Q: The target is a PadR family transcriptional regulator from Evtepia sp., with this sequence: MKKDAPVPTAARKKKKASPSRFQVSMKKATTEMLTLFLLRQKPMYTYEMIQSIEQLSGGVISFHNLYLATYRLQDDKYIQEAYQELSEDNRTRIYFSITPEGSQYLDQLIQEYRTFTQTIEDIFQREPIDLGETPPLLTTPPE

The starting minibinder is: QSEERREKAMIEAFLLLLDAIDDYGDTLTPEERRAFRELMLAFIEFMEERDPPAARMIREQYRDFLQ

In silico complex, binder last:
């Protein structure tokens, strides 16, 4: 007998500051890659994926829904509805599965992500860097 | 074909609204919250004709925001 965890509500959220613009952007940029990664392991339904991401990230990555990601990935044929089942509390669970095209797309996304992040880290590792002297306020060379 | 593209655009707009509510809902002013609620109710009505199970699920998940 499974008892669902309480449905998250605004009153039950931890009292954290509003997410920074950076945090929102990073979350948006990684949603599809994380969704595909989970669905490559096994068919899953949305709430199961959300709980898995939170667990795997140690609470660092938390999504409230994945509707946009699953909608777009399905429209692009990278995932598909695998089957449905009725949960213990009579809610319909739609399970998604990754397609072969989706698995190839995931490999591409992971490669792009690793290249991008390594490039950024390489820039940081060059500190201090020589960008030359800052010109005077009027940008005219000194005498 | 153009109707299909408009419908996709509406669905994506709705799903983006849900993301915004999830990310910023607790910090909205009363006027902003009223505007978001009105938009959400209109989108839920749109979805009820096209995908009643999805509309029902979203209405339940966002019950507190809609009240």
């Amino acid at each position: 007998m499974k008892k669902d965890a309480p449905v998250p509500t605004a009153a039950r959220k931890k009292k954290k500051a509003s997410p920074s613009r950076f945090q929102v952007s990073m979350k948006k940029a990684t949603t599809e890659m994380l969704t595909l990664f989970l669905l490559r392991q096994k068919p899953m339904y949305t709430y199961e994926m959300i709980q898995s991401i939170e667990q795997l990230s140690g609470g660092v990555i938390s999504f409230h829904n994945l509707y946009l990601a699953t909608y777009r990935l399905q429209d692009d044929k990278y995932i598909q509805e695998a089957y449905q089942e009725l949960s213990e509390d009579n809610r319909t669970r739609i399970y998604f599965s990754i397609t072969p095209e989706g698995s190839q797309y995931l490999d591409q996304l992971i490669q792009e992500y690793r290249t991008f992040t390594q490039t950024i880290e390489d820039i940081f590792q060059r500190e201090p860097i020589d960008l030359g002297e800052t010109p005077p306020l009027l940008t005219t060379p000194p005498e | 074909q153009s109707e299909e593209r408009r419908e996709k655009a509406m669905i994506e707009a709705f799903l983006l609204l849900l993301d915004a509510i999830d990310d910023y809902g607790d910090t909205l002013t009363p006027e902003e919250r009223r505007a978001f609620r009105e938009l959400m109710l209109a989108f839920i009505e749109f979805m009820e004709e096209r995908d009643p199970p999805a509309a029902r699920m979203i209405r339940e998940q966002y019950r507190d925001f809609l009240q």

A: Every structure and outcome here is computed, and none is measured.

Q: The binder's Ala54, in helix 3, has no steady target contact. Is the A54R variant predicted to hold on as well as the starting design?

A: Yes, and far better, so it becomes the reference on which substitutions are made. Arg54 lies against target Tyr71 and hydrogen-bonds to target Gln74, probably spanning a gap that alanine cannot. Binder Pro53 and Glu12 also gain contacts, though binder Glu60 loses its salt bridge to target Arg91.

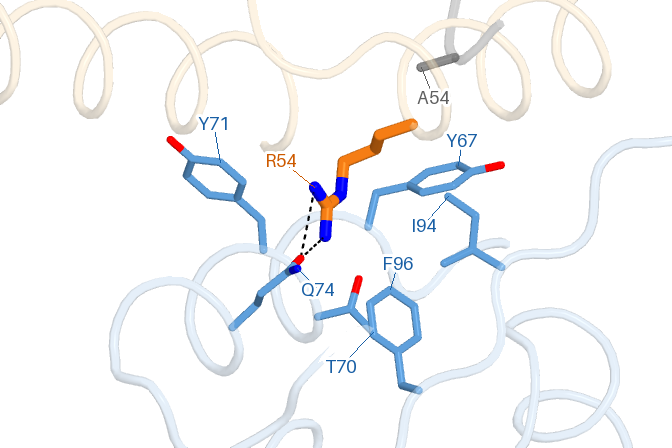
A54R is shown near target Tyr71 and Gln74, with the old side chain gray, the new one orange and target residues blue. These views use one predicted model apiece and draw its polar contacts as dashes; the description keeps to bonds found in a majority of the models.

Q: Binder Ile11, in helix 1, touches target Tyr71, while Pro53, in helix 3, meets target Gln84 and Ile94. Does I11A+P53M compromise recognition?

A: Yes, predicted recognition suffers. Both positions keep their partners, and Met53 adds target Thr92. Alanine may cover the tyrosine less fully, but either substitution could be responsible.

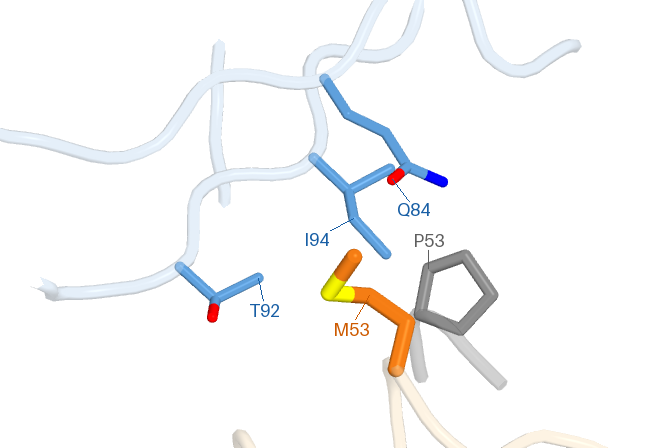
P53M is shown with target Gln84, Thr92 and Ile94.

Q: Binder Leu15, in helix 1, nestles against target Tyr67, Leu68 and Tyr71. What does L15F do to binding?

A: Nothing notable in the prediction, so the reference stays. Phe15 meets the same residues, suggesting that this hydrophobic patch accepts either side chain.

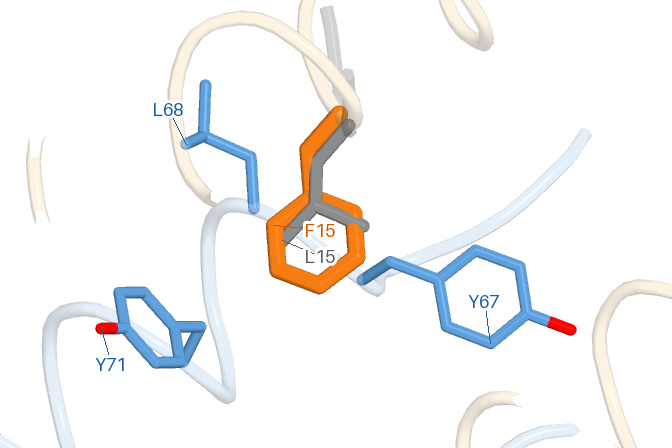
L15F is shown with target Tyr67, Leu68 and Tyr71.

Q: Binder Thr27, in helix 1, has no steady partner, and Ile58, in helix 3, touches target Tyr67. Does T27W+I58L gain affinity?

A: No, predicted affinity falls sharply. Trp27 reaches target Ser18 and Leu58 keeps the tyrosine, but contacts with target Arg72, Thr92 and Ile94 are lost elsewhere. One or both substitutions may disturb how the helices sit.

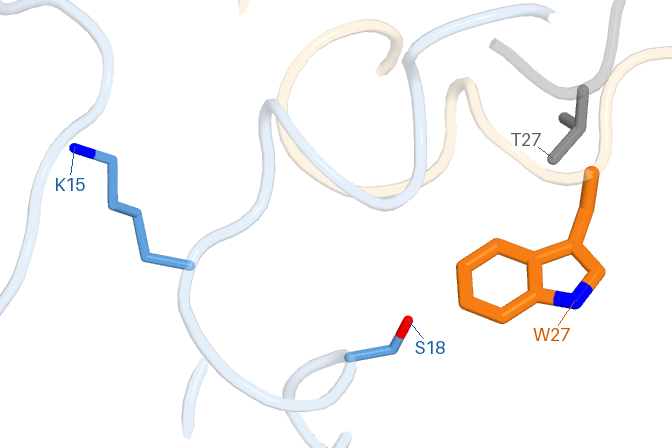
T27W is shown with target Lys15 and Ser18.

Q: Binder Asp19 hydrogen-bonds to target Asn65, and Arg56 grazes target Thr92. Binder Gln61, in helix 3, hydrogen-bonds to the target's His64 backbone and Tyr67, also resting against that ring. Would D19N+R56T+Q61I strengthen binding?

A: No, it is expected to weaken greatly. The binder cannot be placed reliably, so its new contacts are unknown. Isoleucine's inability to make glutamine's hydrogen bonds is one possible cause.

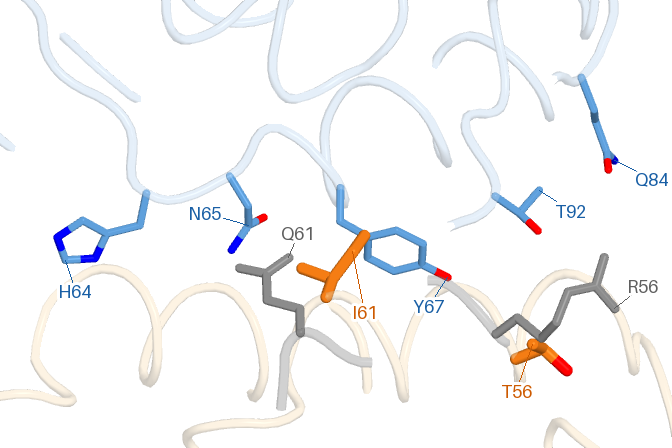
Q61I and R56T are shown with target His64, Tyr67 and Thr92.

Q: Binder Ile58 and Gln61 both lean on target Tyr67. Is I58Q+Q61E an upgrade or a downgrade?

A: A predicted downgrade. Both still touch the tyrosine, and Glu61 hydrogen-bonds to it, but the bond to the target's His64 backbone disappears. Glutamate's lack of a donor may matter, as may the added polarity at binder position 58.

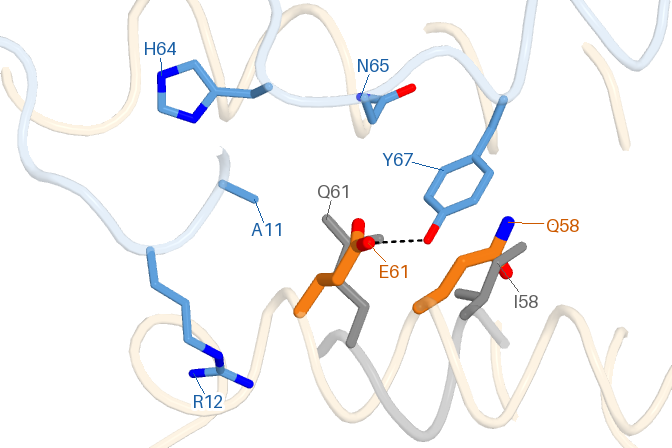
Q61E and I58Q are shown with target His64, Asn65 and Tyr67.

Q: Binder Ile11 contacts target Tyr71, and Gln61 links target His64 and Tyr67. Does the I11L+Q61K variant hold on as well as the reference?

A: No, it is predicted to hold on less well. Leu11 keeps its partner, while Lys61 bonds to the target's His64 backbone and touches its Asn65 and Tyr67. The missing hydrogen bond to that tyrosine may contribute, though neither substitution is tested alone.

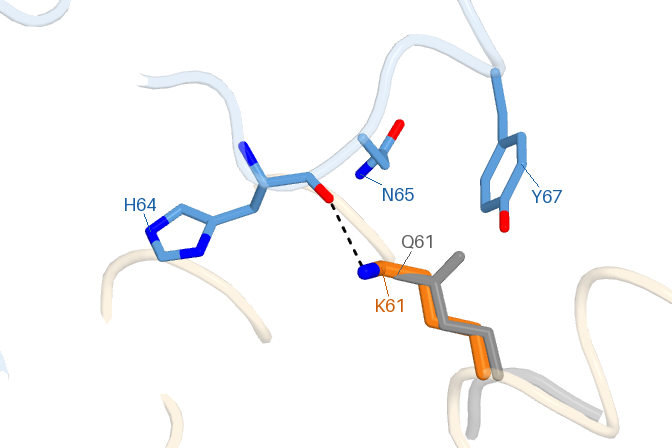
Q61K is shown with target His64, Asn65 and Tyr67.

Q: Between them, binder Ile11, Leu15 and Gln61 cover target Tyr67, Leu68 and Tyr71. Does I11D+L15V+Q61N compromise recognition?

A: Yes, severely, according to the prediction. Asp11 only skims target Tyr71, Val15 retains just target Leu68, and Asn61 contacts target Asn65 and Tyr67. The binder shifts, and its Lys8 loses a salt bridge to target Asp75. Shorter side chains and a new charge probably suit this hydrophobic surface poorly.

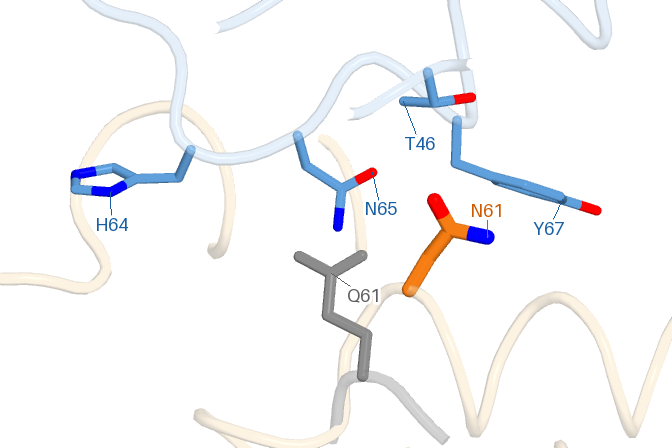
Q61N is shown with target His64, Asn65 and Tyr67.

Q: Binder Pro53 sits against Gln84 and Ile94 on the target's strands, and Arg56 brushes target Thr92. What does P53F+R56S do to binding?

A: It weakens predicted binding. Phe53 adds contact with target Thr92, which Ser56 still grazes. Binder Glu60 trades a hydrogen bond to that threonine's backbone for a salt bridge with target Arg91. Bulk at binder position 53 may be unhelpful, as the methionine variant also suggests.

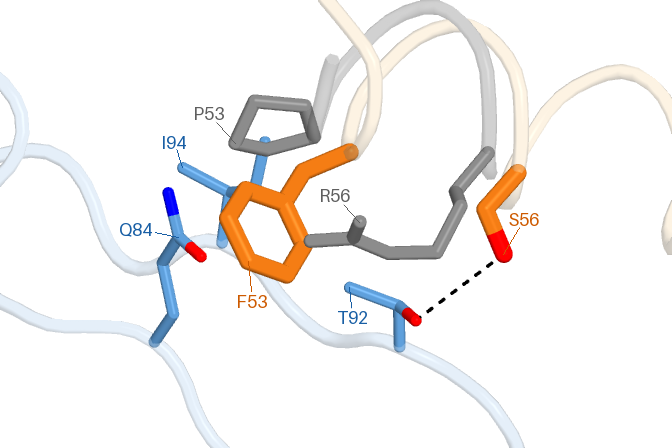
P53F and R56S are shown with target Gln84, Thr92 and Ile94.

Q: Binder Leu15 occupies the hydrophobic patch, Asp19 bonds to target Asn65, and Pro53 meets the strands. Does L15F+D19E+P53A gain affinity?

A: No, predicted affinity is about the same, and the reference stays. Phe15 keeps the patch, Glu19 loses the hydrogen bond, and Ala53 touches only target Ile94. The lost contacts may be dispensable, or their loss may be offset.

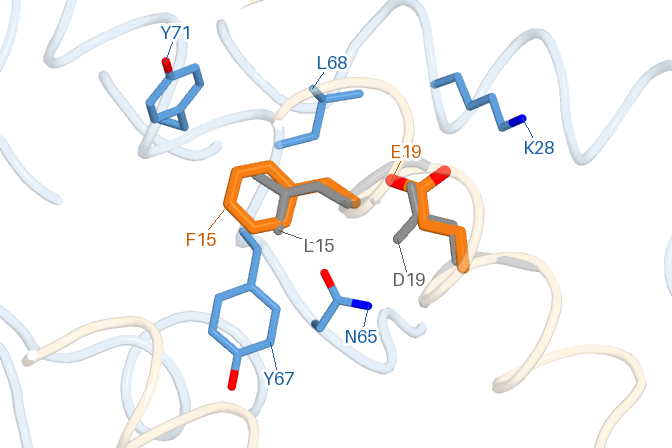
L15F and D19E are shown with target Lys28, Asn65, Tyr67, Leu68 and Tyr71.

Q: Binder Met57, in helix 3, touches target Tyr67, Thr92 and Ile94, while Asp19 bonds to target Asn65. Would D19E+M57E strengthen binding?

A: No, modelled binding stays about level, and neither substitution is kept. Glu19 forms a salt bridge with target Lys28, while Glu57 retains only target Tyr67. The new charge pair may compensate for lost packing.

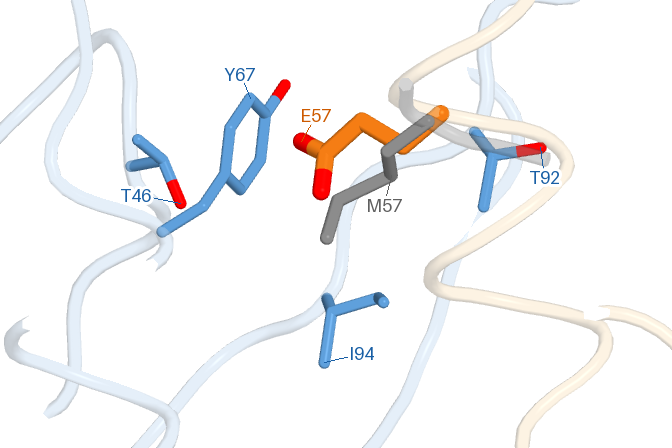
M57E is shown with target Tyr67, Thr92 and Ile94.

Q: Binder Leu18, in helix 1, and Gln61 both contact target Tyr67. Is L18H+Q61W an upgrade or a downgrade?

A: A large predicted downgrade. No dependable arrangement of the complex emerges, so contacts cannot explain it. Added polarity and bulk around the tyrosine are plausible causes.

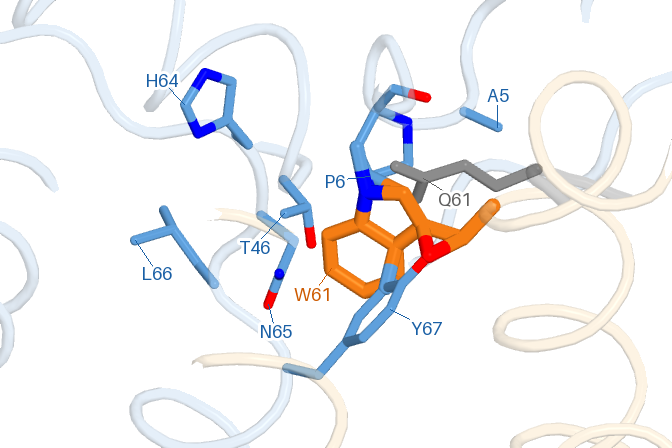
Q61W is shown with target His64, Asn65 and Tyr67.

Q: Binder Pro53 touches target Gln84 and Ile94, and Gln61 bonds to target His64 and Tyr67. Does the P53A+Q61H variant hold on as well as before?

A: Yes, it is predicted to hold on better, and it becomes the reference, retaining A54R. Ala53 touches target Ile94. His61 lies against target Tyr67 and hydrogen-bonds to it, giving up the backbone bond. A compact polar ring may suit the tyrosine, though the gain belongs to the pair of substitutions.

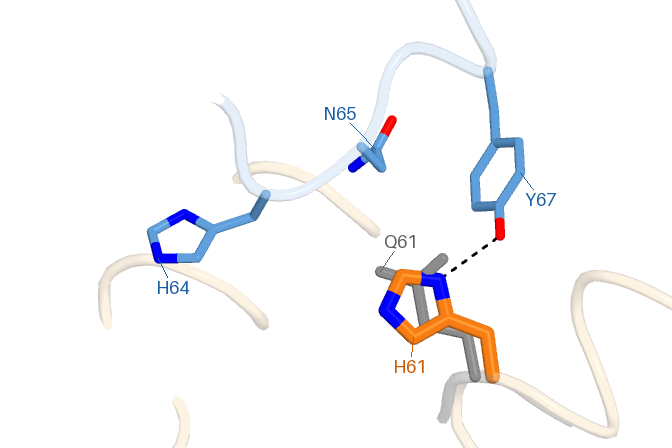
Q61H is shown with target His64, Asn65 and Tyr67.

Q: Binder Leu15 still meets target Tyr67, Leu68 and Tyr71. Does L15W compromise recognition?

A: Yes, predicted recognition is far poorer. Trp15 keeps those partners, but binder Ile58 leaves target Tyr67, and binder Arg56 and Tyr62 lose hydrogen bonds to target Thr92 and Asn65, respectively. Tryptophan probably exceeds the room that phenylalanine can fit into, disturbing helix 3.

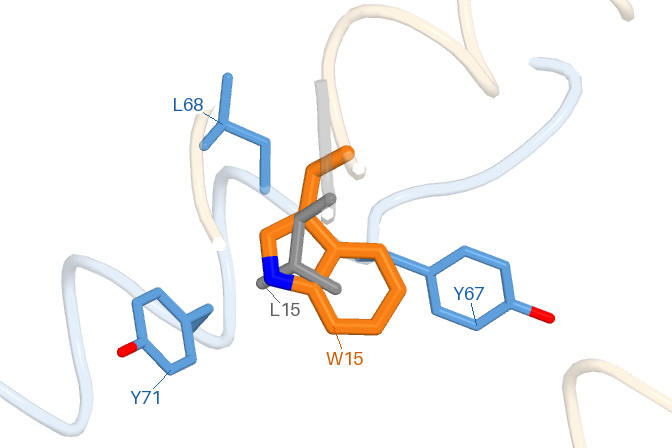
L15W is shown with target Tyr67, Leu68 and Tyr71.

Q: In binder helix 1, Leu15 covers that patch, Leu17 has no steady target contact, and Asp23 grazes target His64. What does L15F+L17F+D23E do to binding?

A: It strengthens predicted binding, and all three join the reference. Phe15 keeps the patch, Phe17 has no steady partner, and Glu23 brushes target Pro19, while binder Tyr62 loses its bond to target Asn65. These contacts do not explain the gain, and L15F alone is neutral on the earlier reference.

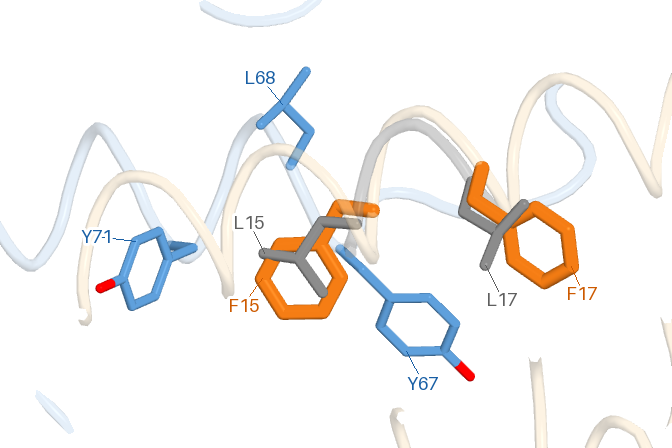
L15F and L17F are shown with target Tyr67, Leu68 and Tyr71.

Q: Binder Lys8 forms a salt bridge with target Asp75, Asp22 touches target His64 and bonds to target Asn65, and Arg56 bonds to target Thr92. Does K8F+D22Q+R56I gain affinity?

A: No, computed affinity drops steeply. Phe8 lies against target Tyr71, Arg72 and Asp75, Gln22 keeps only target His64, and Ile56 skims target Thr92. The salt bridge and both hydrogen bonds vanish, along with contacts elsewhere, and the new packing apparently cannot replace them.

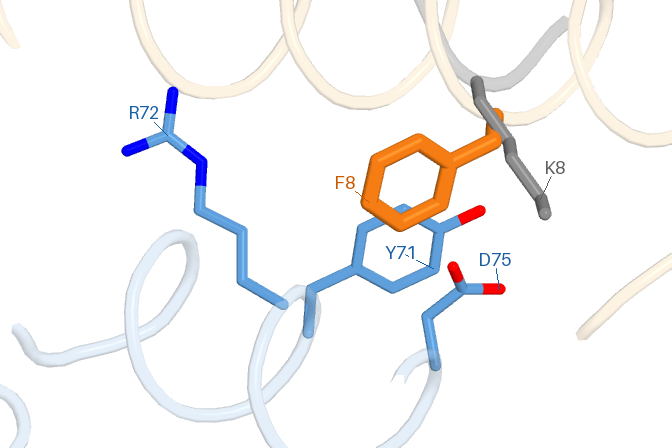
K8F is shown with target Tyr71, Arg72 and Asp75.

Q: Binder Met57 now rests on target Tyr67 and Ile94. If the binder carried M57E, would binding get stronger?

A: No, it is predicted to weaken. Glu57 makes only glancing contacts, and binder His61 loses its hold on target Tyr67, although binder Tyr62 regains its bond to target Asn65. A charge probably fits this nonpolar spot poorly. The neutral result for D19E+M57E may reflect compensation by Glu19 or the different reference.

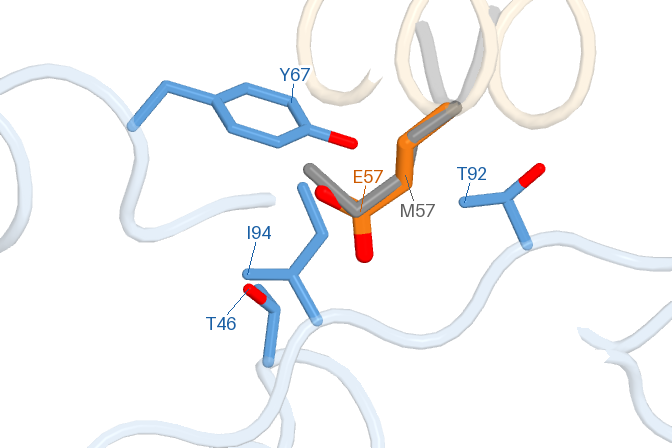
M57E is shown with target Thr46, Tyr67, Thr92 and Ile94.

Q: Which design is best overall?

A: The one carrying L15F+L17F+D23E+P53A+A54R+Q61H, which has a confidently modelled interface and is predicted to bind far better than the start: QSEERREKAMIEAFFLFLDAIDEYGDTLTPEERRAFRELMLAFIEFMEERDPARARMIREHYRDFLQ

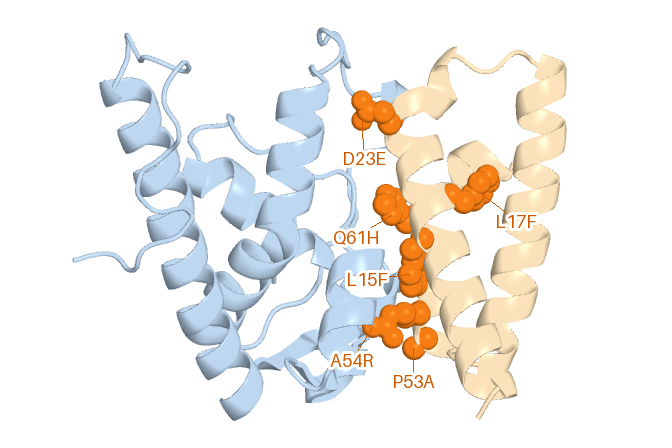
The final complex shows the target in pale blue and the binder in pale orange, with side chains that differ from the start as orange spheres.

Q: What does this target want from a binder?

A: The predictions favor hydrophobic cover over target Tyr67, Leu68 and Tyr71, supplied by binder Ile11, Leu16, Leu18, Met57, Ile58 and leucine or phenylalanine at 15. Binder Arg54, reaching target Tyr71 and Gln74, is the clearest single gain. Binder His61 does well against target Tyr67 when paired with a small Ala53. Binder Phe17 and Glu23 accompany a further gain without a clear interface role.

Around that core, the favored design keeps salt bridges from binder Lys8 and Glu12 to target Asp75 and Arg72, respectively. It also has hydrogen bonds from binder Asp19 and Asp22 to target Asn65, and from binder Arg56 and Glu60 to target Thr92.

In the binder, the predictions argue directly against tryptophan at 15 and glutamate alone at 57. Less certainly, because the substitutions come in groups, they disfavor bulk at 53, small or charged residues at 11, removal of the polar contacts at 8, 22 and 56, and the replacements tried at 61 other than histidine.